# Side-chain replacements in a minibinder against a Shewanella protein

The target is a glycoside hydrolase domain-containing protein from Shewanella.

Target sequence: MEDFNLRAQTEVATRHAKGFVSSAVVNPILADQYQTEDYSFCLREIGISSKDSKEPQHFLTNLEAYSIMLAADEGGSGLSLMPLYKIPQTKPIKATSIADEANANGKIIVAELNHVGLPLGITVWIDIESINALSAQPDDKSFTAEQTKQYLKALCDYVLDAGYSVGYYYGNTSGCSCPSEAPTSGNNVLQSISCANGLGESQFHSISIGENNDSCKIRWAYYQ

Starting minibinder: MKLSLAIYERRPDGKAKYIVNIPIDLATKTGTATMRAKSGVDLIIDARLLPDEVIARIRDPKRGHEVEVHAPRDGNLALARISGLMIFAWVTN

Structure prediction before any mutation:
Amino acid sequence: MEDFNLRAQTEVATRHAKGFVSSAVVNPILADQYQTEDYSFCLREIGISSKDSKEPQHFLTNLEAYSIMLAADEGGSGLSLMPLYKIPQTKPIKATSIADEANANGKIIVAELNHVGLPLGITVWIDIESINALSAQPDDKSFTAEQTKQYLKALCDYVLDAGYSVGYYYGNTSGCSCPSEAPTSGNNVLQSISCANGLGESQFHSISIGENNDSCKIRWAYYQ
Amino acid sequence: MKLSLAIYERRPDGKAKYIVNIPIDLATKTGTATMRAKSGVDLIIDARLLPDEVIARIRDPKRGHEVEVHAPRDGNLALARISGLMIFAWVTN
Repeated sequence: MEDFNLRAQTEVATRHAKGFVSSAVVNPILADQYQTEDYSFCLREIGISSKDSKEPQHFLTNLEAYSIMLAADEGGSGLSLMPLYKIPQTKPIKATSIADEANANGKIIVAELNHVGLPLGITVWIDIESINALSAQPDDKSFTAEQTKQYLKALCDYVLDAGYSVGYYYGNTSGCSCPSEAPTSGNNVLQSISCANGLGESQFHSISIGENNDSCKIRWAYYQ
Repeated sequence: MKLSLAIYERRPDGKAKYIVNIPIDLATKTGTATMRAKSGVDLIIDARLLPDEVIARIRDPKRGHEVEVHAPRDGNLALARISGLMIFAWVTN
């Protein structure tokens, strides 16, 4: 077992900081390149790989987190780090047990945060496209708007109760817009500024810290 | 199809980074390279391709140190420590 003590602390993310999101492994060369281009943070997908998935899944590991946060050179700090979670789409979620289904995903999030070694208080970004996909599930299992809202609330409450912060990630959806029913107060919003590739790579997308409301602070992990 | 093992040396002070790419010959399923860290540590790296990973034997012949690192074919990172060096390894295409 090659677990590293990340020595990670949380701090309030810099307003308007430039970052990138990745569903692929961020190797140390890429981390160094982004840092030298004034990127401040990486949003990295967490989860558990499924053998039922037809596409490769590259979820954040302890070693990768260590290498990302130690990307700094010349006395500067490395990239700050926040997790992104997408609800798996491998099988439909049942609307008859919304709380149980949400809690199951909440448990996965917390377990993976602990496995990677990310600190309490960090903002966990929930991928809203994956939540909205519940309204379009196959076999007449689509959630109503109210059921989708209940699911998201239950999931976020689980993560908050576990000692983390929560934000909504809207990805590269056209018109980086909120759902028609906005989340309850206190939630942070992270929006993609551009759907263009970060530094020319199709697997990586540039993002920025958006406008924060006065009651919510986005918190990222950094190497102390 | 091209397959390589990337080797990245990260020093704690950040001053002497060293990067080498080791092409893997798909016919022999092997690759080799040498690298020299700024501190004067010379390493010999011998890589073997297996179905799910590239295994690299990293040797410091002057000090008699040797370590084996297993880099998954999916591009996940692997780590080795040898002769005071921290070596990251990963498979690239």

All structures and outcomes below are computed by a model and, however plausible, have not been verified by measurement.

## Y8->Q, K17->E, A78->V and F88->H

This design is predicted to bind far worse than the starting binder, which remains the running best. Originally, the binder's Y8 and F88 both rest against target P28, while its Y8 and K17 form a hydrogen bond and a salt bridge, respectively, with target D32. The variant has no reliable modelled placement. Weaker nonpolar packing and an acid near D32 are plausible causes, but the four replacements cannot be separated.

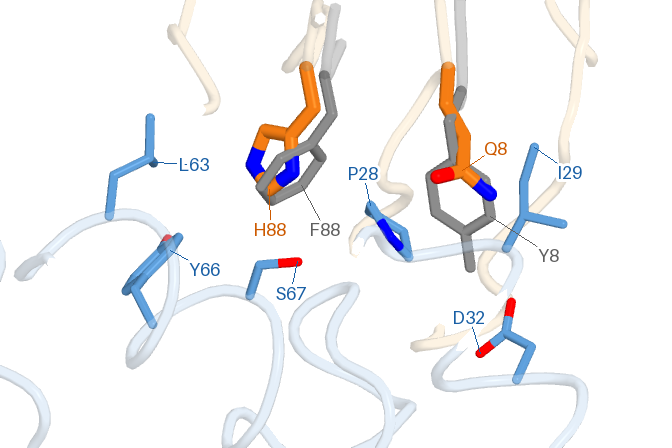
F88->H and Y8->Q near target P28, I29, D32, L63 and S67, with old side chains gray, new ones orange and target residues blue. Here and below, any dashes link polar atoms that lie close in one sampled model; the discussion ignores those that don't recur across predictions.

## Y8->L, R10->K, L79->Y and F88->I

Predicted binding is again much weaker, and the model cannot settle on an arrangement. Two aromatic contacts become aliphatic, the arginine paired with target D32 becomes lysine, and a polar hydroxyl enters the binder site facing target F4 and L63. Individually mild replacements may add up to a poor fit.

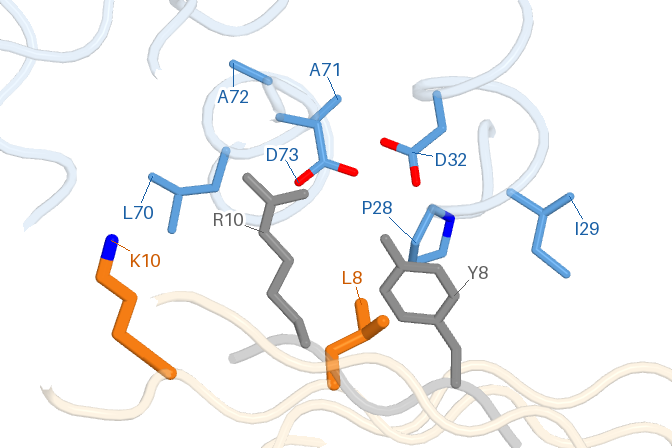
R10->K and Y8->L, laid onto the earlier pose, near target P28, I29, D32 and L70.

## L77->I

This single replacement is expected to reduce affinity. In a binder loop, L77 touches target V25, N27, P28, L63 and E64. Isoleucine keeps all of these except P28. The two side chains are isomers, so the result suggests that shape matters here: branching closer to the backbone seems to fill the site less well.

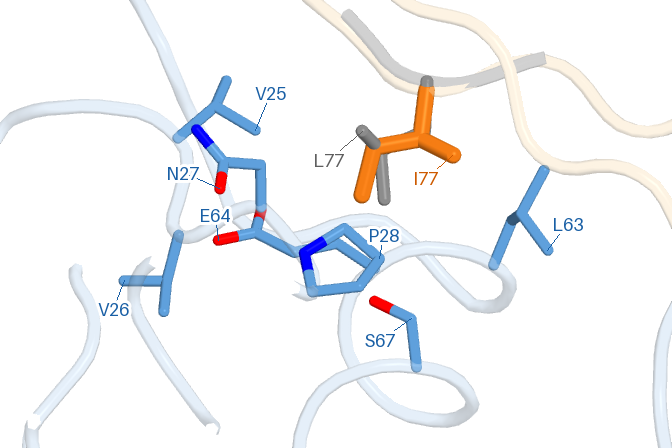
L77->I among target V25, N27, P28, L63 and E64.

## G75->W, N76->Y, A78->V and M86->L

The design is a poorer predicted binder than the running best. Its Y76 gains a hydrogen bond to the backbone of target Q57 and lies against H58, but W75 and V78 add bulk with hardly any contact. L86 mostly loses methionine's contact with target Y66. The binder also shifts, gaining contacts through A6 and N21 while Y8 and R10 let go of target D32. The losses apparently outweigh the gains.

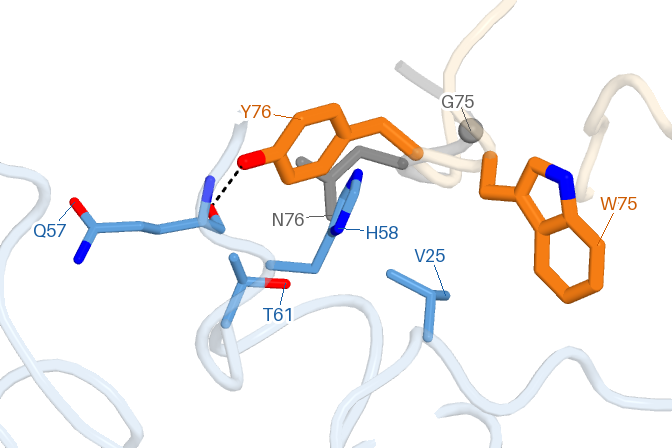
N76->Y and G75->W near target V25, Q57, H58 and T61.

## L79->P

Proline here is expected to hurt greatly. The binder's L79 sits in a strand and presses against target F4 and L63; with proline, no dependable complex emerges. Proline has less reach and lacks the backbone NH used in strand pairing, so it probably damages both the contact and the sheet supporting it.

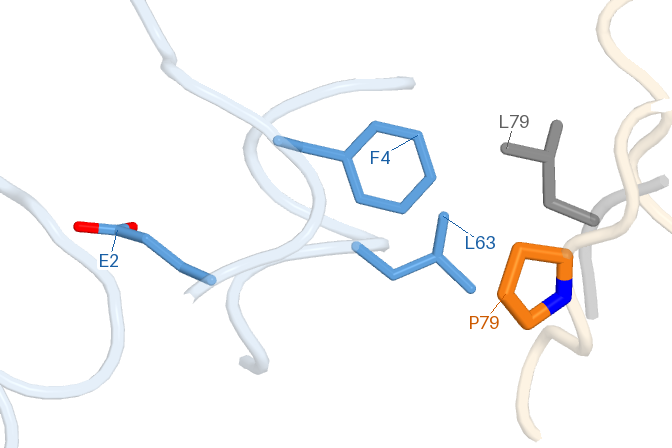
L79->P beside target E2, F4 and L63.

## D74->N

This replacement is expected to enhance affinity, and the design becomes the running best. Like the aspartate before it, the binder's N74 lies against target H58, but its backbone now also forms a hydrogen bond to that residue. Removing a negative charge while keeping the size may let the loop settle more favorably against this acid-rich target.

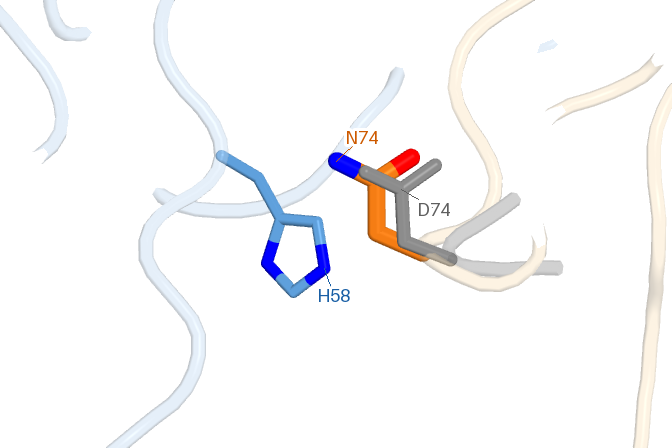
D74->N beside target H58.

## D13->G, K17->R, N74->E and N76->D

Compared with the new running best, this design is predicted to bind much worse, and its placement is uncertain. Two acids enter the binder loop near target H58, which fits the idea that negative charge is unwelcome there. However, the flexible G13, or the replacement of the lysine paired with target D32, could also contribute.

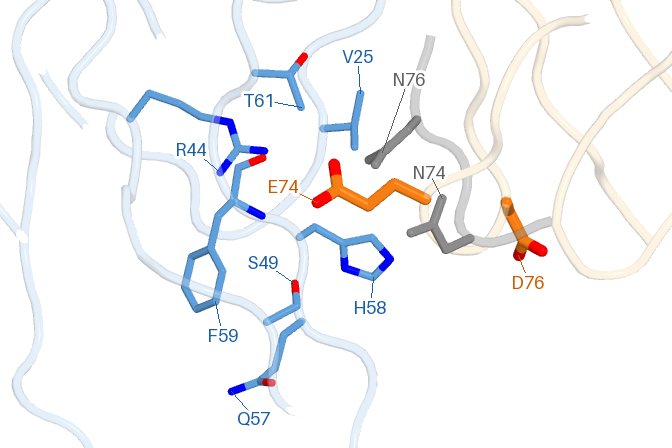
N74->E and N76->D, laid onto the earlier pose, near target V25, Q57, H58 and T61.

## P12->N, I19->W, G75->L and F88->Q

Predicted binding is weaker. The binder's Q88 forms hydrogen bonds to target S67 and the backbone of L63, but gives up phenylalanine's contact with P28. W19 extends from target I29 to P28 and D32, while N12 and L75 offer little. As the binder moves, its Y8 and R10 lose target D32, and R10 approaches the like-charged target R7. The new hydrogen bonds do not appear to compensate.

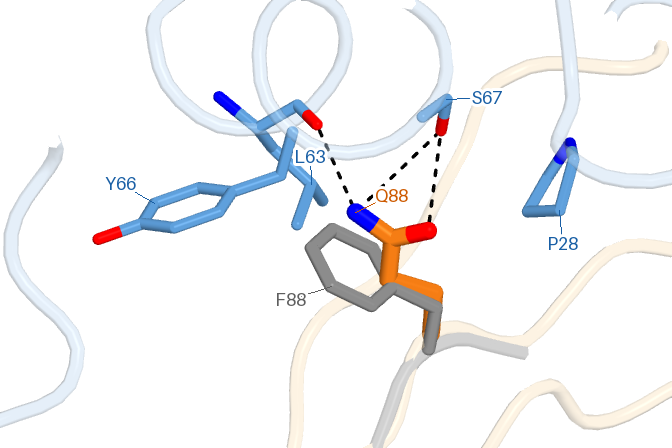
F88->Q, with the old binder laid onto the new pose, near target P28, L63, Y66 and S67.

## R81->A

This replacement is expected to hurt. In the running best, the binder's R81 reaches from its strand to form a salt bridge with target E2. Alanine is short and neutral and makes no lasting contact, suggesting that the charge pair is useful.

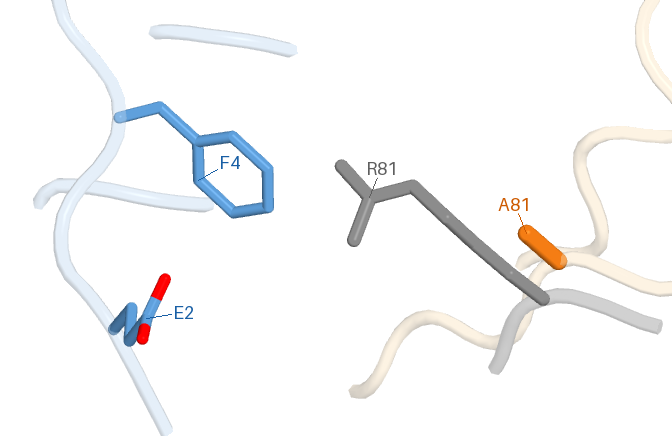
R81->A near target E2 and F4.

## R10->Y

The design is predicted to bind worse. In the running best, the binder's R10 pairs with target D32, lies along target G75 and G76, and forms a hydrogen bond to the G76 backbone. Tyrosine exchanges all this for contact with target L70, apparently a poor trade.

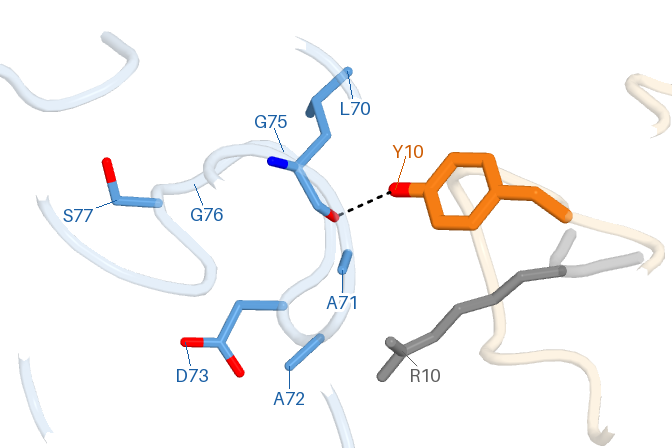
R10->Y near target L70, D73, G75 and G76.

## R81->Y

Tyrosine at binder position 81 is expected to reduce affinity sharply, and the model finds no convincing placement. Like alanine, it cannot form the salt bridge to target E2. The larger penalty may mean that the rigid ring also fits badly, though no contacts are available to confirm this.

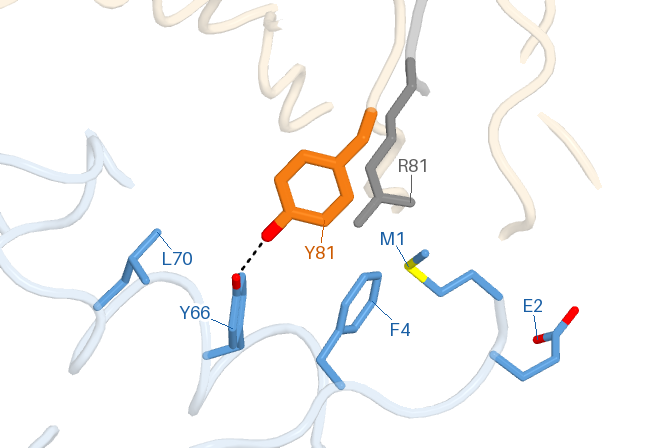
R81->Y near target M1, E2, F4 and Y66.

## R10->L

Leucine also gives a poorer predicted binder. It touches target L70 but loses the bonds to target D32 and G76. An aromatic and an aliphatic side chain thus fare alike, suggesting that this arrangement benefits from arginine's charge and hydrogen bonding.

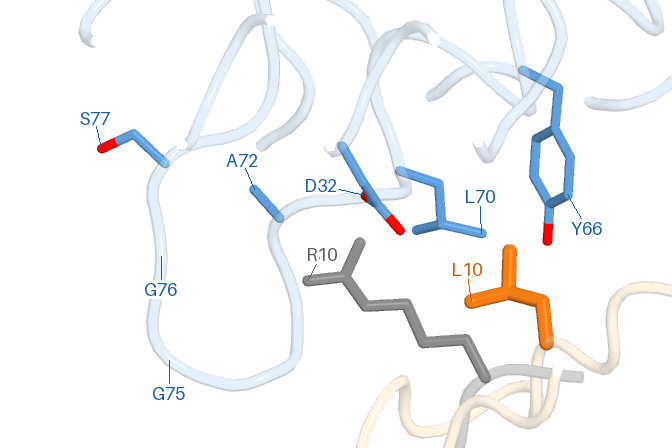
R10->L near target D32, L70, G75 and G76.

## Y8->W, R10->E, D13->F and L77->N

Predicted binding is far weaker. The binder's N77 keeps only target L63 from leucine's broad set of partners, and E10 and F13 make no stable contact. W8 touches target P28 and L70 but loses I29 and D32. The binder shifts, bringing its A6 to target P28 and its R81 to F4. Single replacements already show positions 10 and 77 to be sensitive, so both are likely contributors.

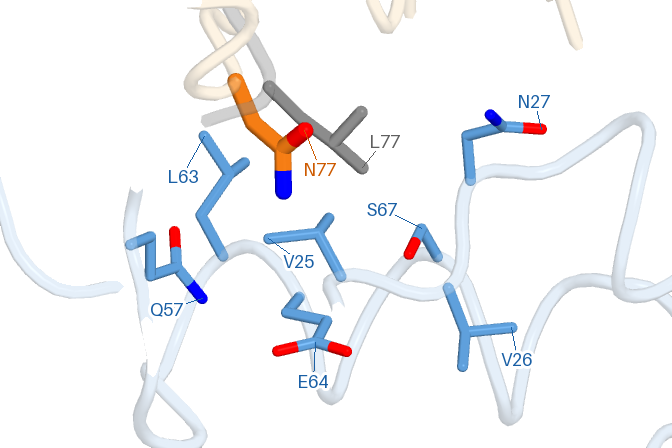
L77->N among target V25, N27, L63 and E64.

## R10->L, I19->A, N74->V and L77->V

This combination is expected to hurt severely and yields no trustworthy complex. It repeats the unfavorable R10->L, shortens the side chains facing target I29 and L63, and replaces the asparagine beside target H58. Valine at binder position 77 also branches near the backbone, as isoleucine does. Each replacement's share is unknown.

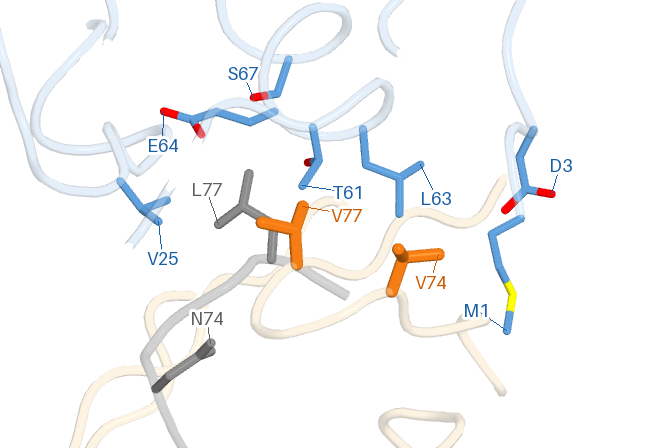
L77->V and N74->V near target V25, T61, L63 and E64.

## A16->Q, K17->S, L26->E and L79->F

The design is a better predicted binder and becomes the running best. Its F79 keeps leucine's partners, target F4 and L63, and offers them a broader nonpolar face. Q16 only grazes target E74, E26 makes no steady contact, and S17 gives up the salt bridge to target D32.

The binder shifts, so that its A6 meets target P28, Y8 meets L70 and K15 meets E74, while Y8 and R10 release D32. Similar shifts occur in poorer designs, so the movement alone does not explain the gain. F79 is a plausible contributor, but no design tests it alone.

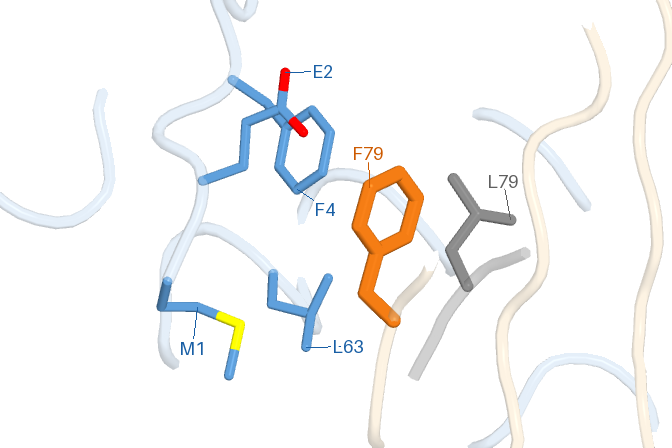
L79->F beside target M1, E2, F4 and L63.

## The final design and the target's preferences

The overall best carries D74->N together with A16->Q, K17->S, L26->E and L79->F. It is predicted to bind far better than the starting binder, and its interface is modelled with confidence.

Final sequence: MKLSLAIYERRPDGKQSYIVNIPIDEATKTGTATMRAKSGVDLIIDARLLPDEVIARIRDPKRGHEVEVHAPRNGNLAFARISGLMIFAWVTN

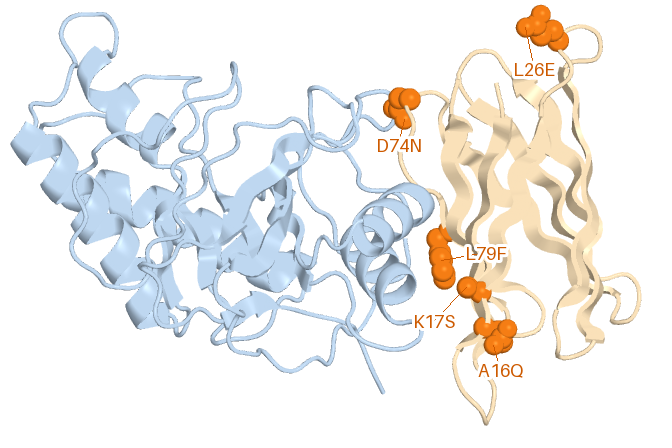
The final complex, with the target pale blue, the binder pale orange and side chains that differ from the start as orange spheres.

The predictions favor a well-fitted nonpolar center. Binder L77 covers target V25, N27, L63 and E64, and leucine is preferred to isoleucine there. Position 79 suits leucine or phenylalanine against target F4 and L63. Binder M86, F88 and Y8 cover the target helix carrying Y66, S67 and L70, while A6, I19 and W90 cover target P28 and I29. These positions are not tested singly, so their importance is inferred mainly from contacts.

At the edges, the predictions favor arginine at binder position 81 for target E2, and neutral asparagine at 74. In the final complex, binder N74 and N76 form hydrogen bonds to the backbone of the target loop from K54 to Q57, and binder D52 pairs with target K54. Arginine at binder position 10 is preferred to tyrosine or leucine while it reaches target D32, although the final arrangement does without that bridge.

The predictions argue against proline in the strand at binder position 79 and against losing the charge at 81. Less directly, they discourage acids at 74 and 76, and polar or smaller side chains in place of L77 and F88.